Nanobody variants against a Bys1 family protein

A phenylalanine following two closely spaced prolines is the most distinctive residue of this site on a Bys1 family protein from Mycosphaerellaceae. Besides that loop, the site includes a pair of tyrosines and a stretch of strand surface. Everything here is computed rather than measured: the complexes are predicted, and each effect on binding is judged from the modelled interface.

Target sequence: MQPTSMLLTLLGLSTYTSASSLQINNYCTDSLWTTLTSPSQPFAEPFEIPSGVANISDISGSGNSLGVTFSKDYYAENTPKLVLGFTSVNGRLWWSLGDISGDPFKGKAFNVTTPDHDGKDVCGDAVGVDGENHNCDEGDFTLTFNPCFE

Starting nanobody (VHH): EVQLVESGGGVVQPGGSLRLSCAASGFTFSISVMYWYRQAAGIERELIAAIANDGSASYVDSVKGRFTISRDNSENTMYLQMNSLRAEDTGLYYCARDEDTDPLFPFAIGPLSWGQGTLVTVSS

Predicted structure:
Amino acid sequence: MQPTSMLLTLLGLSTYTSASSLQINNYCTDSLWTTLTSPSQPFAEPFEIPSGVANISDISGSGNSLGVTFSKDYYAENTPKLVLGFTSVNGRLWWSLGDISGDPFKGKAFNVTTPDHDGKDVCGDAVGVDGENHNCDEGDFTLTFNPCFE
Amino acid sequence: EVQLVESGGGVVQPGGSLRLSCAASGFTFSISVMYWYRQAAGIERELIAAIANDGSASYVDSVKGRFTISRDNSENTMYLQMNSLRAEDTGLYYCARDEDTDPLFPFAIGPLSWGQGTLVTVSS
């Protein structure tokens, strides 16, 4: 069994050299709950990110879906969820946004950014669900979800 | 029309075993993510296990190590093997099918189609 996420505080470097990271910065006043599923793990326990807290994890593999909700009830019938889909294989990253069963962020701002070390978005960006399928070569940047920014 | 028919429920002593089946029709079973949910009296249905189209499976902690979800794509059937049953496993067990409405989010849970359920009672 592999860990689904890893917190890196001082030194984040390991034996991988070109992996991108996923970062979630909860600027909301409520907790967010994240549920990361994939072909090899079709169920995951919803994971709480409290208000004002960030979570960082590594990106790998195909068919990842990060479900974002305002409660732990991701698997309850008809729970509105924002989904960040992403695939990291063969040195490329694909990502997109969508809503399932409604828009949990109605009336709230969010964006996705891809800053490198200089803060420049190098794999596109989105403000809200933009309907785009983003892709790029992987590199030293962070796929960053910023709910309730402003 | 989508149909999901559960069977195999019954009354069993604590520590016993049961095997549930879910016979599916009206959709392409072999590409669908499938789920088992259960519902105890007075609470909402809760997910207990999920299985991807290739047989990869995952479980909630309360059943991990005791329950095994499996599928036979040639028979359009999903199974739940339940071992070491406990009183808290009593409830109505449903199979559910995830309707994949967007190929960009292949494993996010979406709207579900449901069976009618099969009752499991664990009592001494």

Numbering runs sequentially along each chain rather than by an antibody scheme. Each variant is made from and compared with the template, meaning the best design so far, initially the starting nanobody.

1. I109→P changes a CDR3 residue that lies against target Y74 and Y75 and makes backbone hydrogen bonds to Y74 and K81. The mutation is computed to be unfavorable. No reliable pose emerges, but proline has no backbone NH to donate, which could cost one of those bonds.

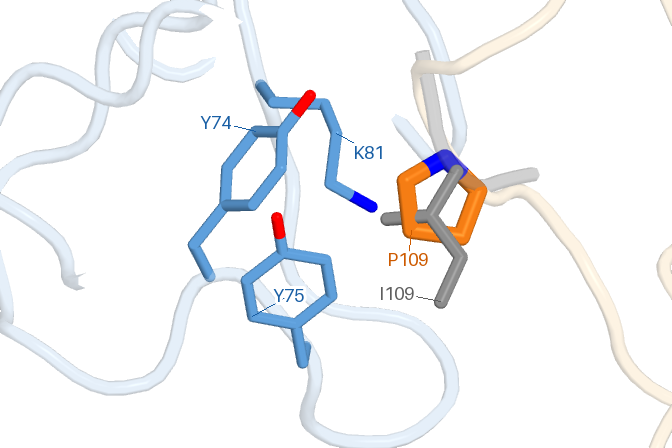
I109→P near target Y74, Y75 and K81, with the old side chain gray, the new one orange and target residues blue. Only one of the repeated predictions is pictured each time, with dashes for its possible hydrogen bonds; the discussion ignores those that don't recur across predictions.

2. I109→V shortens the same side chain where it meets the target's two tyrosines. This is predicted to be damaging. The variant cannot be placed with confidence; since valine keeps the backbone NH, the result suggests that isoleucine's extra reach also matters.

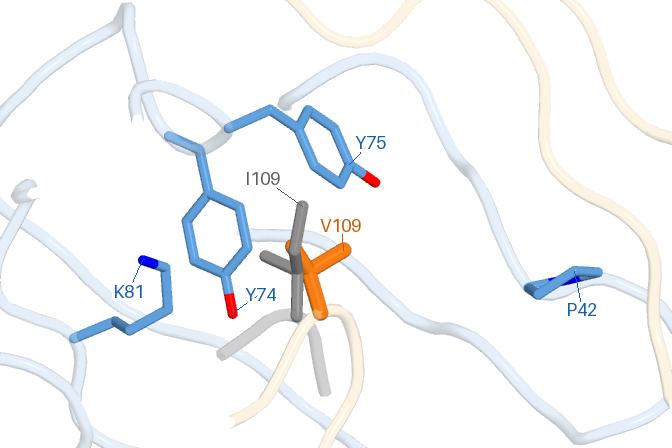
I109→V with target P42, Y74, Y75 and K81.

3. F105→M replaces the CDR3 ring that covers target strand residues V83, G85, S96, L97 and G98. The change is computed to be unfavorable, and its contacts are uncertain. Glycines leave a strand's backbone exposed, and a flat ring probably covers that surface better than a flexible chain.

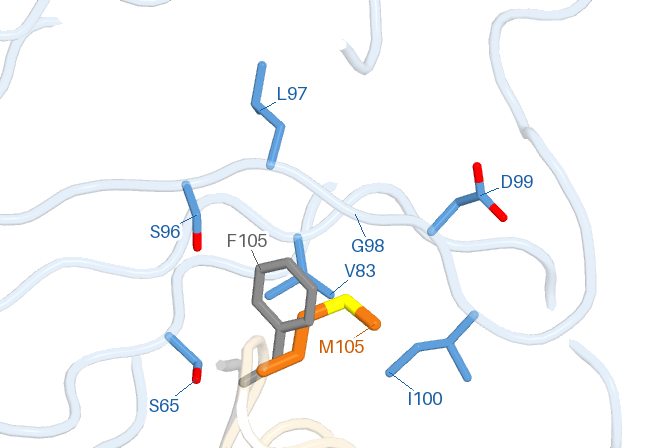
F105→M among target residues including V83, S96, L97 and G98.

4. A108→V enlarges a CDR3 residue that touches target V83 and hydrogen bonds through its backbone to S65. Valine is predicted to be damaging. With no dependable model to inspect, one plausible reading is that a branched side chain lacks room so close to the strands.

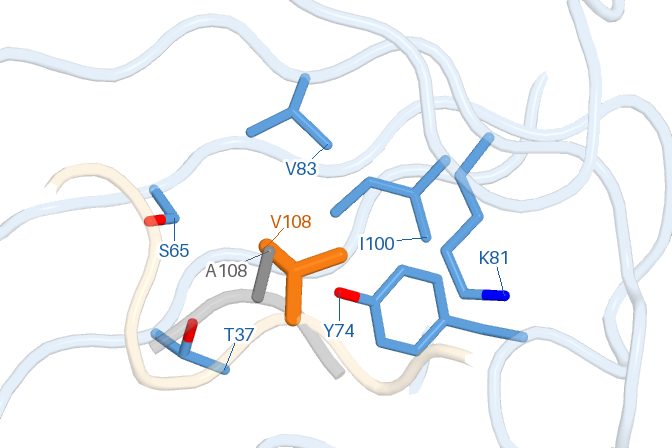
A108→V beside target T37, S65, Y74, K81, V83 and I100.

5. A50→S adds a hydroxyl to the CDR2 alanine resting on target P42. The result is computed to be unfavorable, leaving the binding geometry unresolved. A polar group may be a poor partner for proline's hydrocarbon ring.

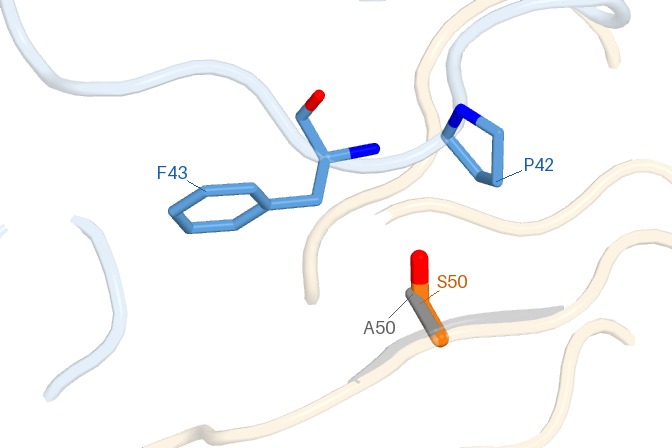
A50→S laid onto the template's pose, with target P42 and F43.

6. A52→I puts a larger hydrophobic side chain on the other CDR2 alanine that contacts target P42. It is predicted to be damaging. The complex has no trustworthy pose, though added bulk could hold CDR2 away from the target loop.

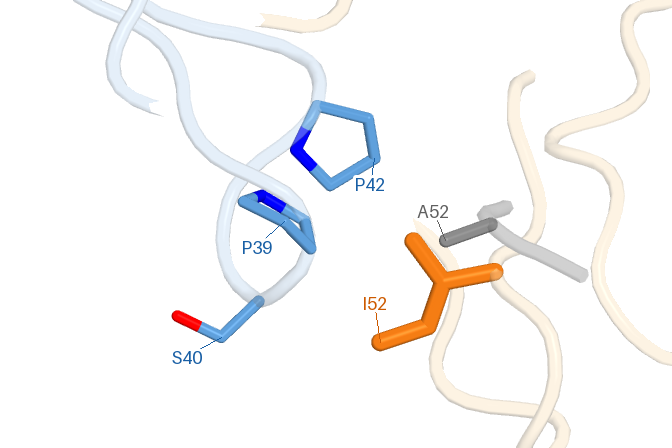
A52→I next to target P39, S40 and P42.

7. A50→Y returns to position 50, swapping its methyl against target P42 for an aromatic ring. Tyrosine is computed to be unfavorable, and no clear arrangement results. Taken with serine, this suggests that the position suits something both small and nonpolar.

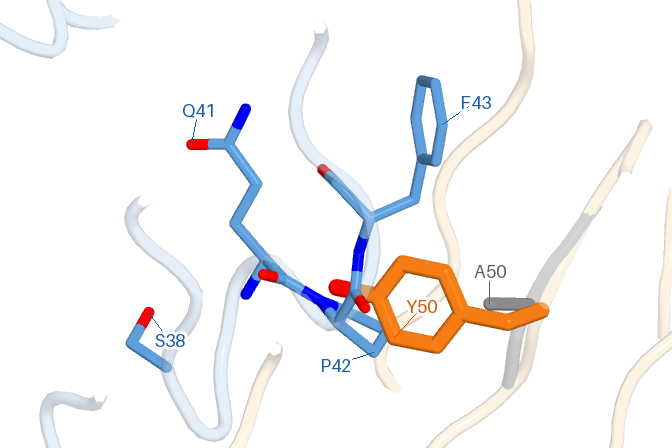
A50→Y overlaid on the template's pose, with target S38, Q41, P42 and F43.

8. L104→K replaces a CDR3 leucine that only grazes target G85, S96 and N133. The mutation is predicted to be advantageous and joins the template. K104 settles against S96, while binder A50 gains contact with target F43 and binder F105 with target L84. Lysine may suit this edge position because its carbon chain can pack while its charged tip stays in water.

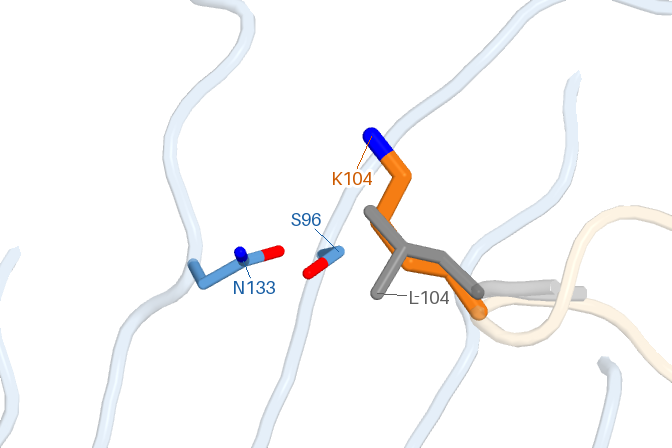
L104→K with target S96 and N133.

9. P106→R, made on the K104 template, alters the CDR3 proline that sits against target G63. Arginine is computed to be strongly unfavorable. Its contacts cannot be assigned, but losing proline's rigidity may loosen the turn between the binder's F105 and F107.

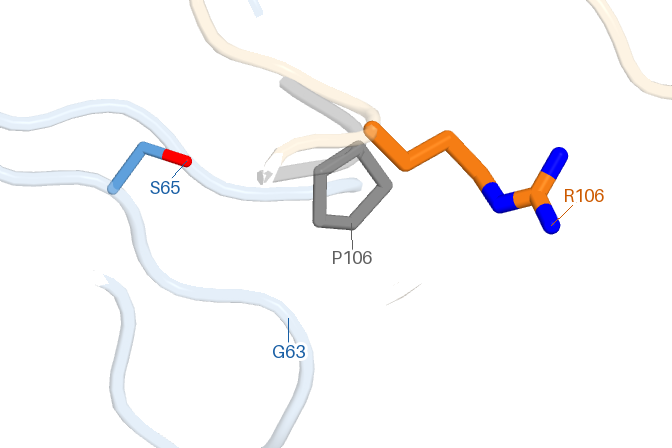
P106→R beside target G63 and S65.

10. A108→L lengthens the alanine that meets target V83 and bonds through its backbone to S65. This is predicted to be severely damaging, with no convincing placement of the nanobody. As with valine, crowding is the likely cause.

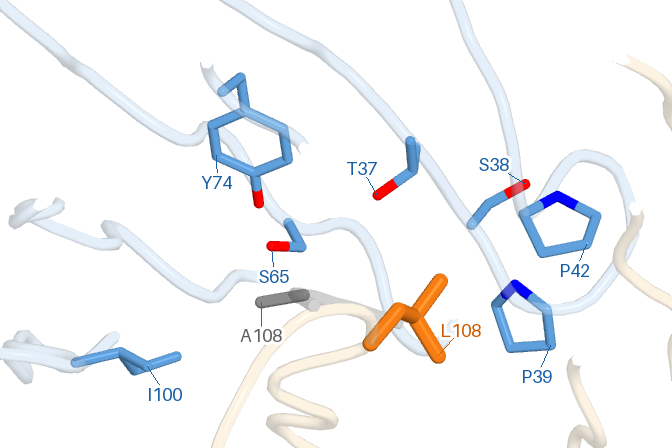
A108→L amid target residues including T37, P39, S65 and Y74.

11. F105→I puts a branched aliphatic group in place of the ring spanning target V83 to G85 and S96 to G98. The variant is computed to be unfavorable. I105 keeps V83 and G98 and reaches target I100, but gives up the rest of the patch. Elsewhere, binder V33 gains contact with target P42, and K104 a backbone hydrogen bond to S96. However, target F43 loses its contact with binder A50 and its hydrogen bond from S58, and binder F107 stops packing against target T37. Poorer coverage of the strands seems to shift the whole interface.

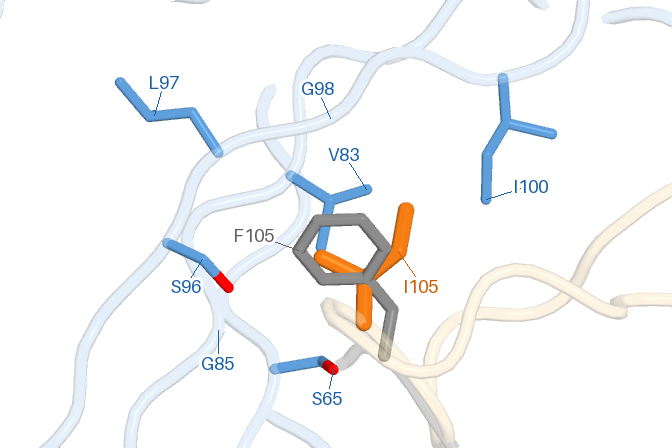
F105→I with target residues including V83, G85, G98 and I100.

12. G110→A adds a methyl to a CDR3 glycine that just brushes target I100. The addition is predicted to be highly damaging, and no reliable complex is obtained. That faint contact does not explain it; the loop may need glycine's backbone freedom or its lack of bulk.

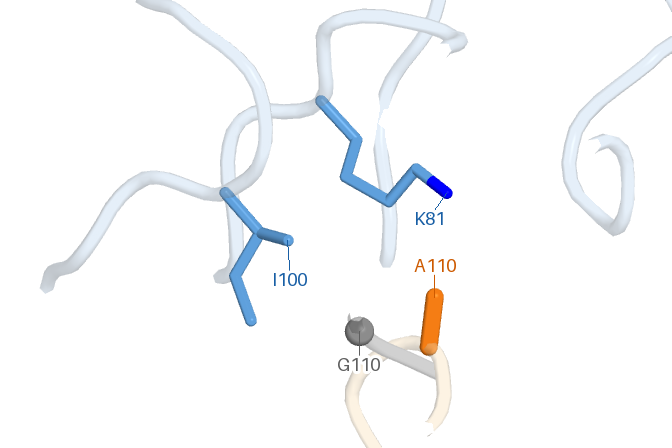
G110→A near target K81 and I100.

13. P106→F sets an aromatic residue where proline meets target G63. It is computed to be strongly unfavorable, with the pose left in doubt. Charged and aromatic replacements fare alike, which points to proline's shape or compactness as the useful feature.

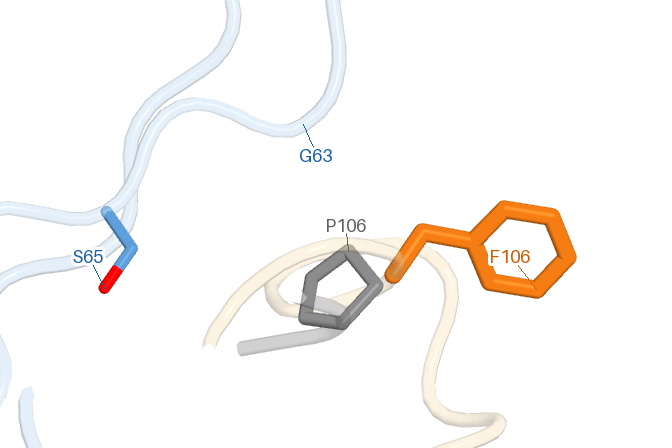
P106→F with target G63 and S65.

14. F105→W enlarges the ring lying across the target strands around G85 and G98. Tryptophan is predicted to be severely damaging. It retains target V83, L97 and G98 but loses L84, G85 and S96. Aromatic character alone is apparently insufficient, perhaps because the larger ring cannot lie across both strands.

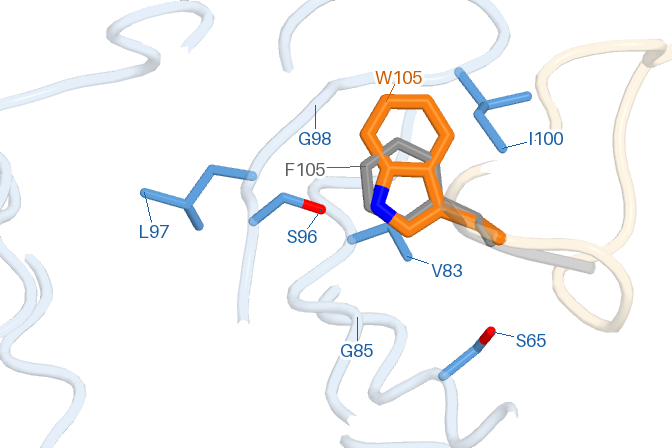
F105→W against target residues including V83, S96, L97 and G98.

15. F105→D places a short acidic side chain on that same strand patch. The substitution is computed to be very unfavorable. No pose is firm enough to read, but it probably removes the ring's packing while pushing a charge onto a surface that cannot compensate for it.

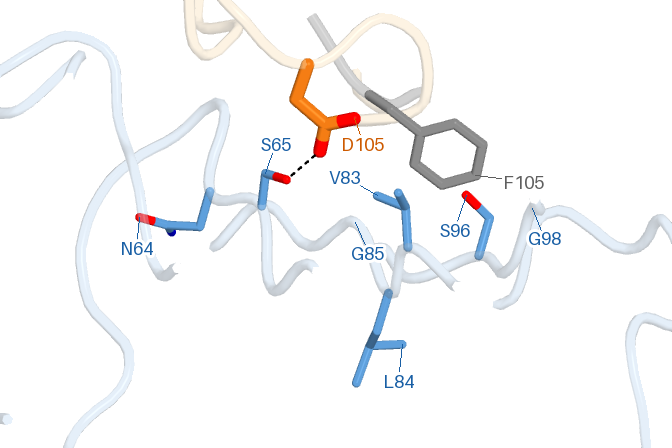
F105→D among target residues including V83, L84, G85 and G98.

16. D100→N neutralizes a binder CDR3 aspartate that has no consistent contact with the target. The mutation is predicted to be highly advantageous and is carried forward with K104. Binder N100 only skims target I100, so direct contacts do not account for the gain. Removing the charge might ease repulsion from acidic target residues such as D99, or help CDR3 adopt its bound shape.

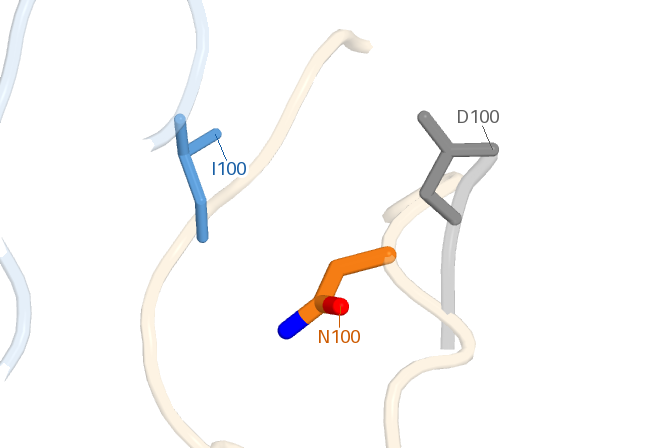
Binder D100→N beside target I100.

17. A108→Y, on the N100/K104 template, replaces the alanine against target V83 with a large ring. It is computed to be strongly unfavorable and yields no credible pose. Valine, leucine and tyrosine all fall behind alanine, consistent with a tight space.

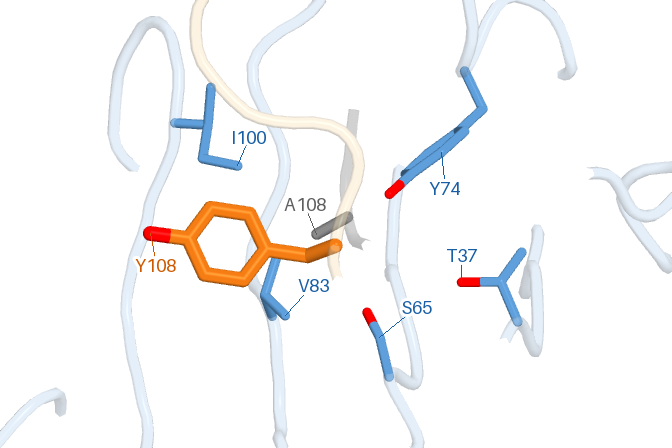
A108→Y with target T37, S65, Y74, V83 and I100.

18. I109→P recurs on the current template, where isoleucine contacts target Y74, Y75 and K81 and has backbone hydrogen bonds to Y74 and K81. Here it is predicted to be severely damaging. Proline still touches both tyrosines and bonds to K81, but loses the Y74 bond and the K81 packing. Binder F107 gains target P42 but stops packing on T37, while binder F105 and W114 lose their packing against target L84 and E77, respectively. The missing backbone NH plausibly unseats the loop.

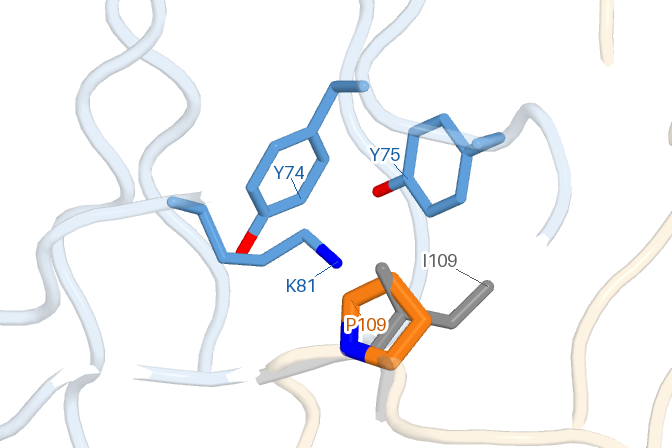
I109→P on the N100/K104 template, with target Y74, Y75 and K81.

The best design overall is D100→N/L104→K. It is computed to be far more favorable than the start, although confidence in its modelled interface is only moderate.

Final sequence: EVQLVESGGGVVQPGGSLRLSCAASGFTFSISVMYWYRQAAGIERELIAAIANDGSASYVDSVKGRFTISRDNSENTMYLQMNSLRAEDTGLYYCARDENTDPKFPFAIGPLSWGQGTLVTVSS

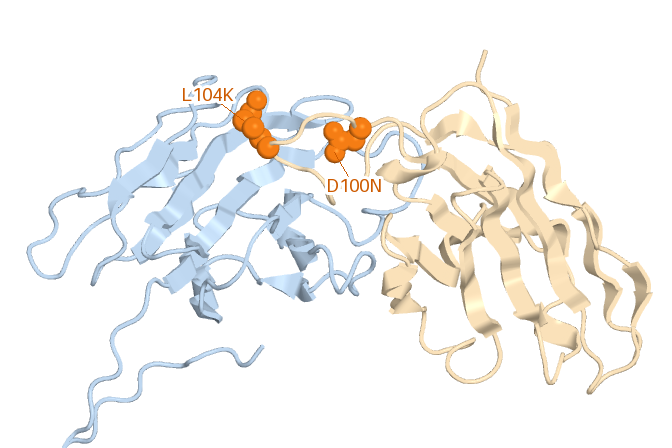
The whole final complex, target pale blue and binder pale orange, with the D100→N/L104→K side chains as orange spheres.

The predictions favor a binder whose CDR3 fits this target closely. They call for phenylalanine at 105 over the glycine-bearing strands, proline at 106 against target G63, alanine at 108 beside target V83, and glycine at 110. Position 109 does best with isoleucine, which offers both packing and backbone hydrogen bonds around target Y74, Y75 and K81. In CDR2, small nonpolar alanines at 50 and 52 suit target P42. At the margins, lysine is preferred to leucine at 104, and neutral asparagine to aspartate at 100.

Other modelled contacts are untested by mutation: binder F107 along target T37 to P39, binder L47, S58 and V60 around target F43, and hydrogen bonds from binder Y37 and W114 to target Y75 and E77, respectively.

The predictions argue against added bulk at binder positions 50, 52, 106, 108 and 110, a hydroxyl at 50, proline or a shorter side chain at 109, and an aliphatic, acidic or larger aromatic replacement for F105.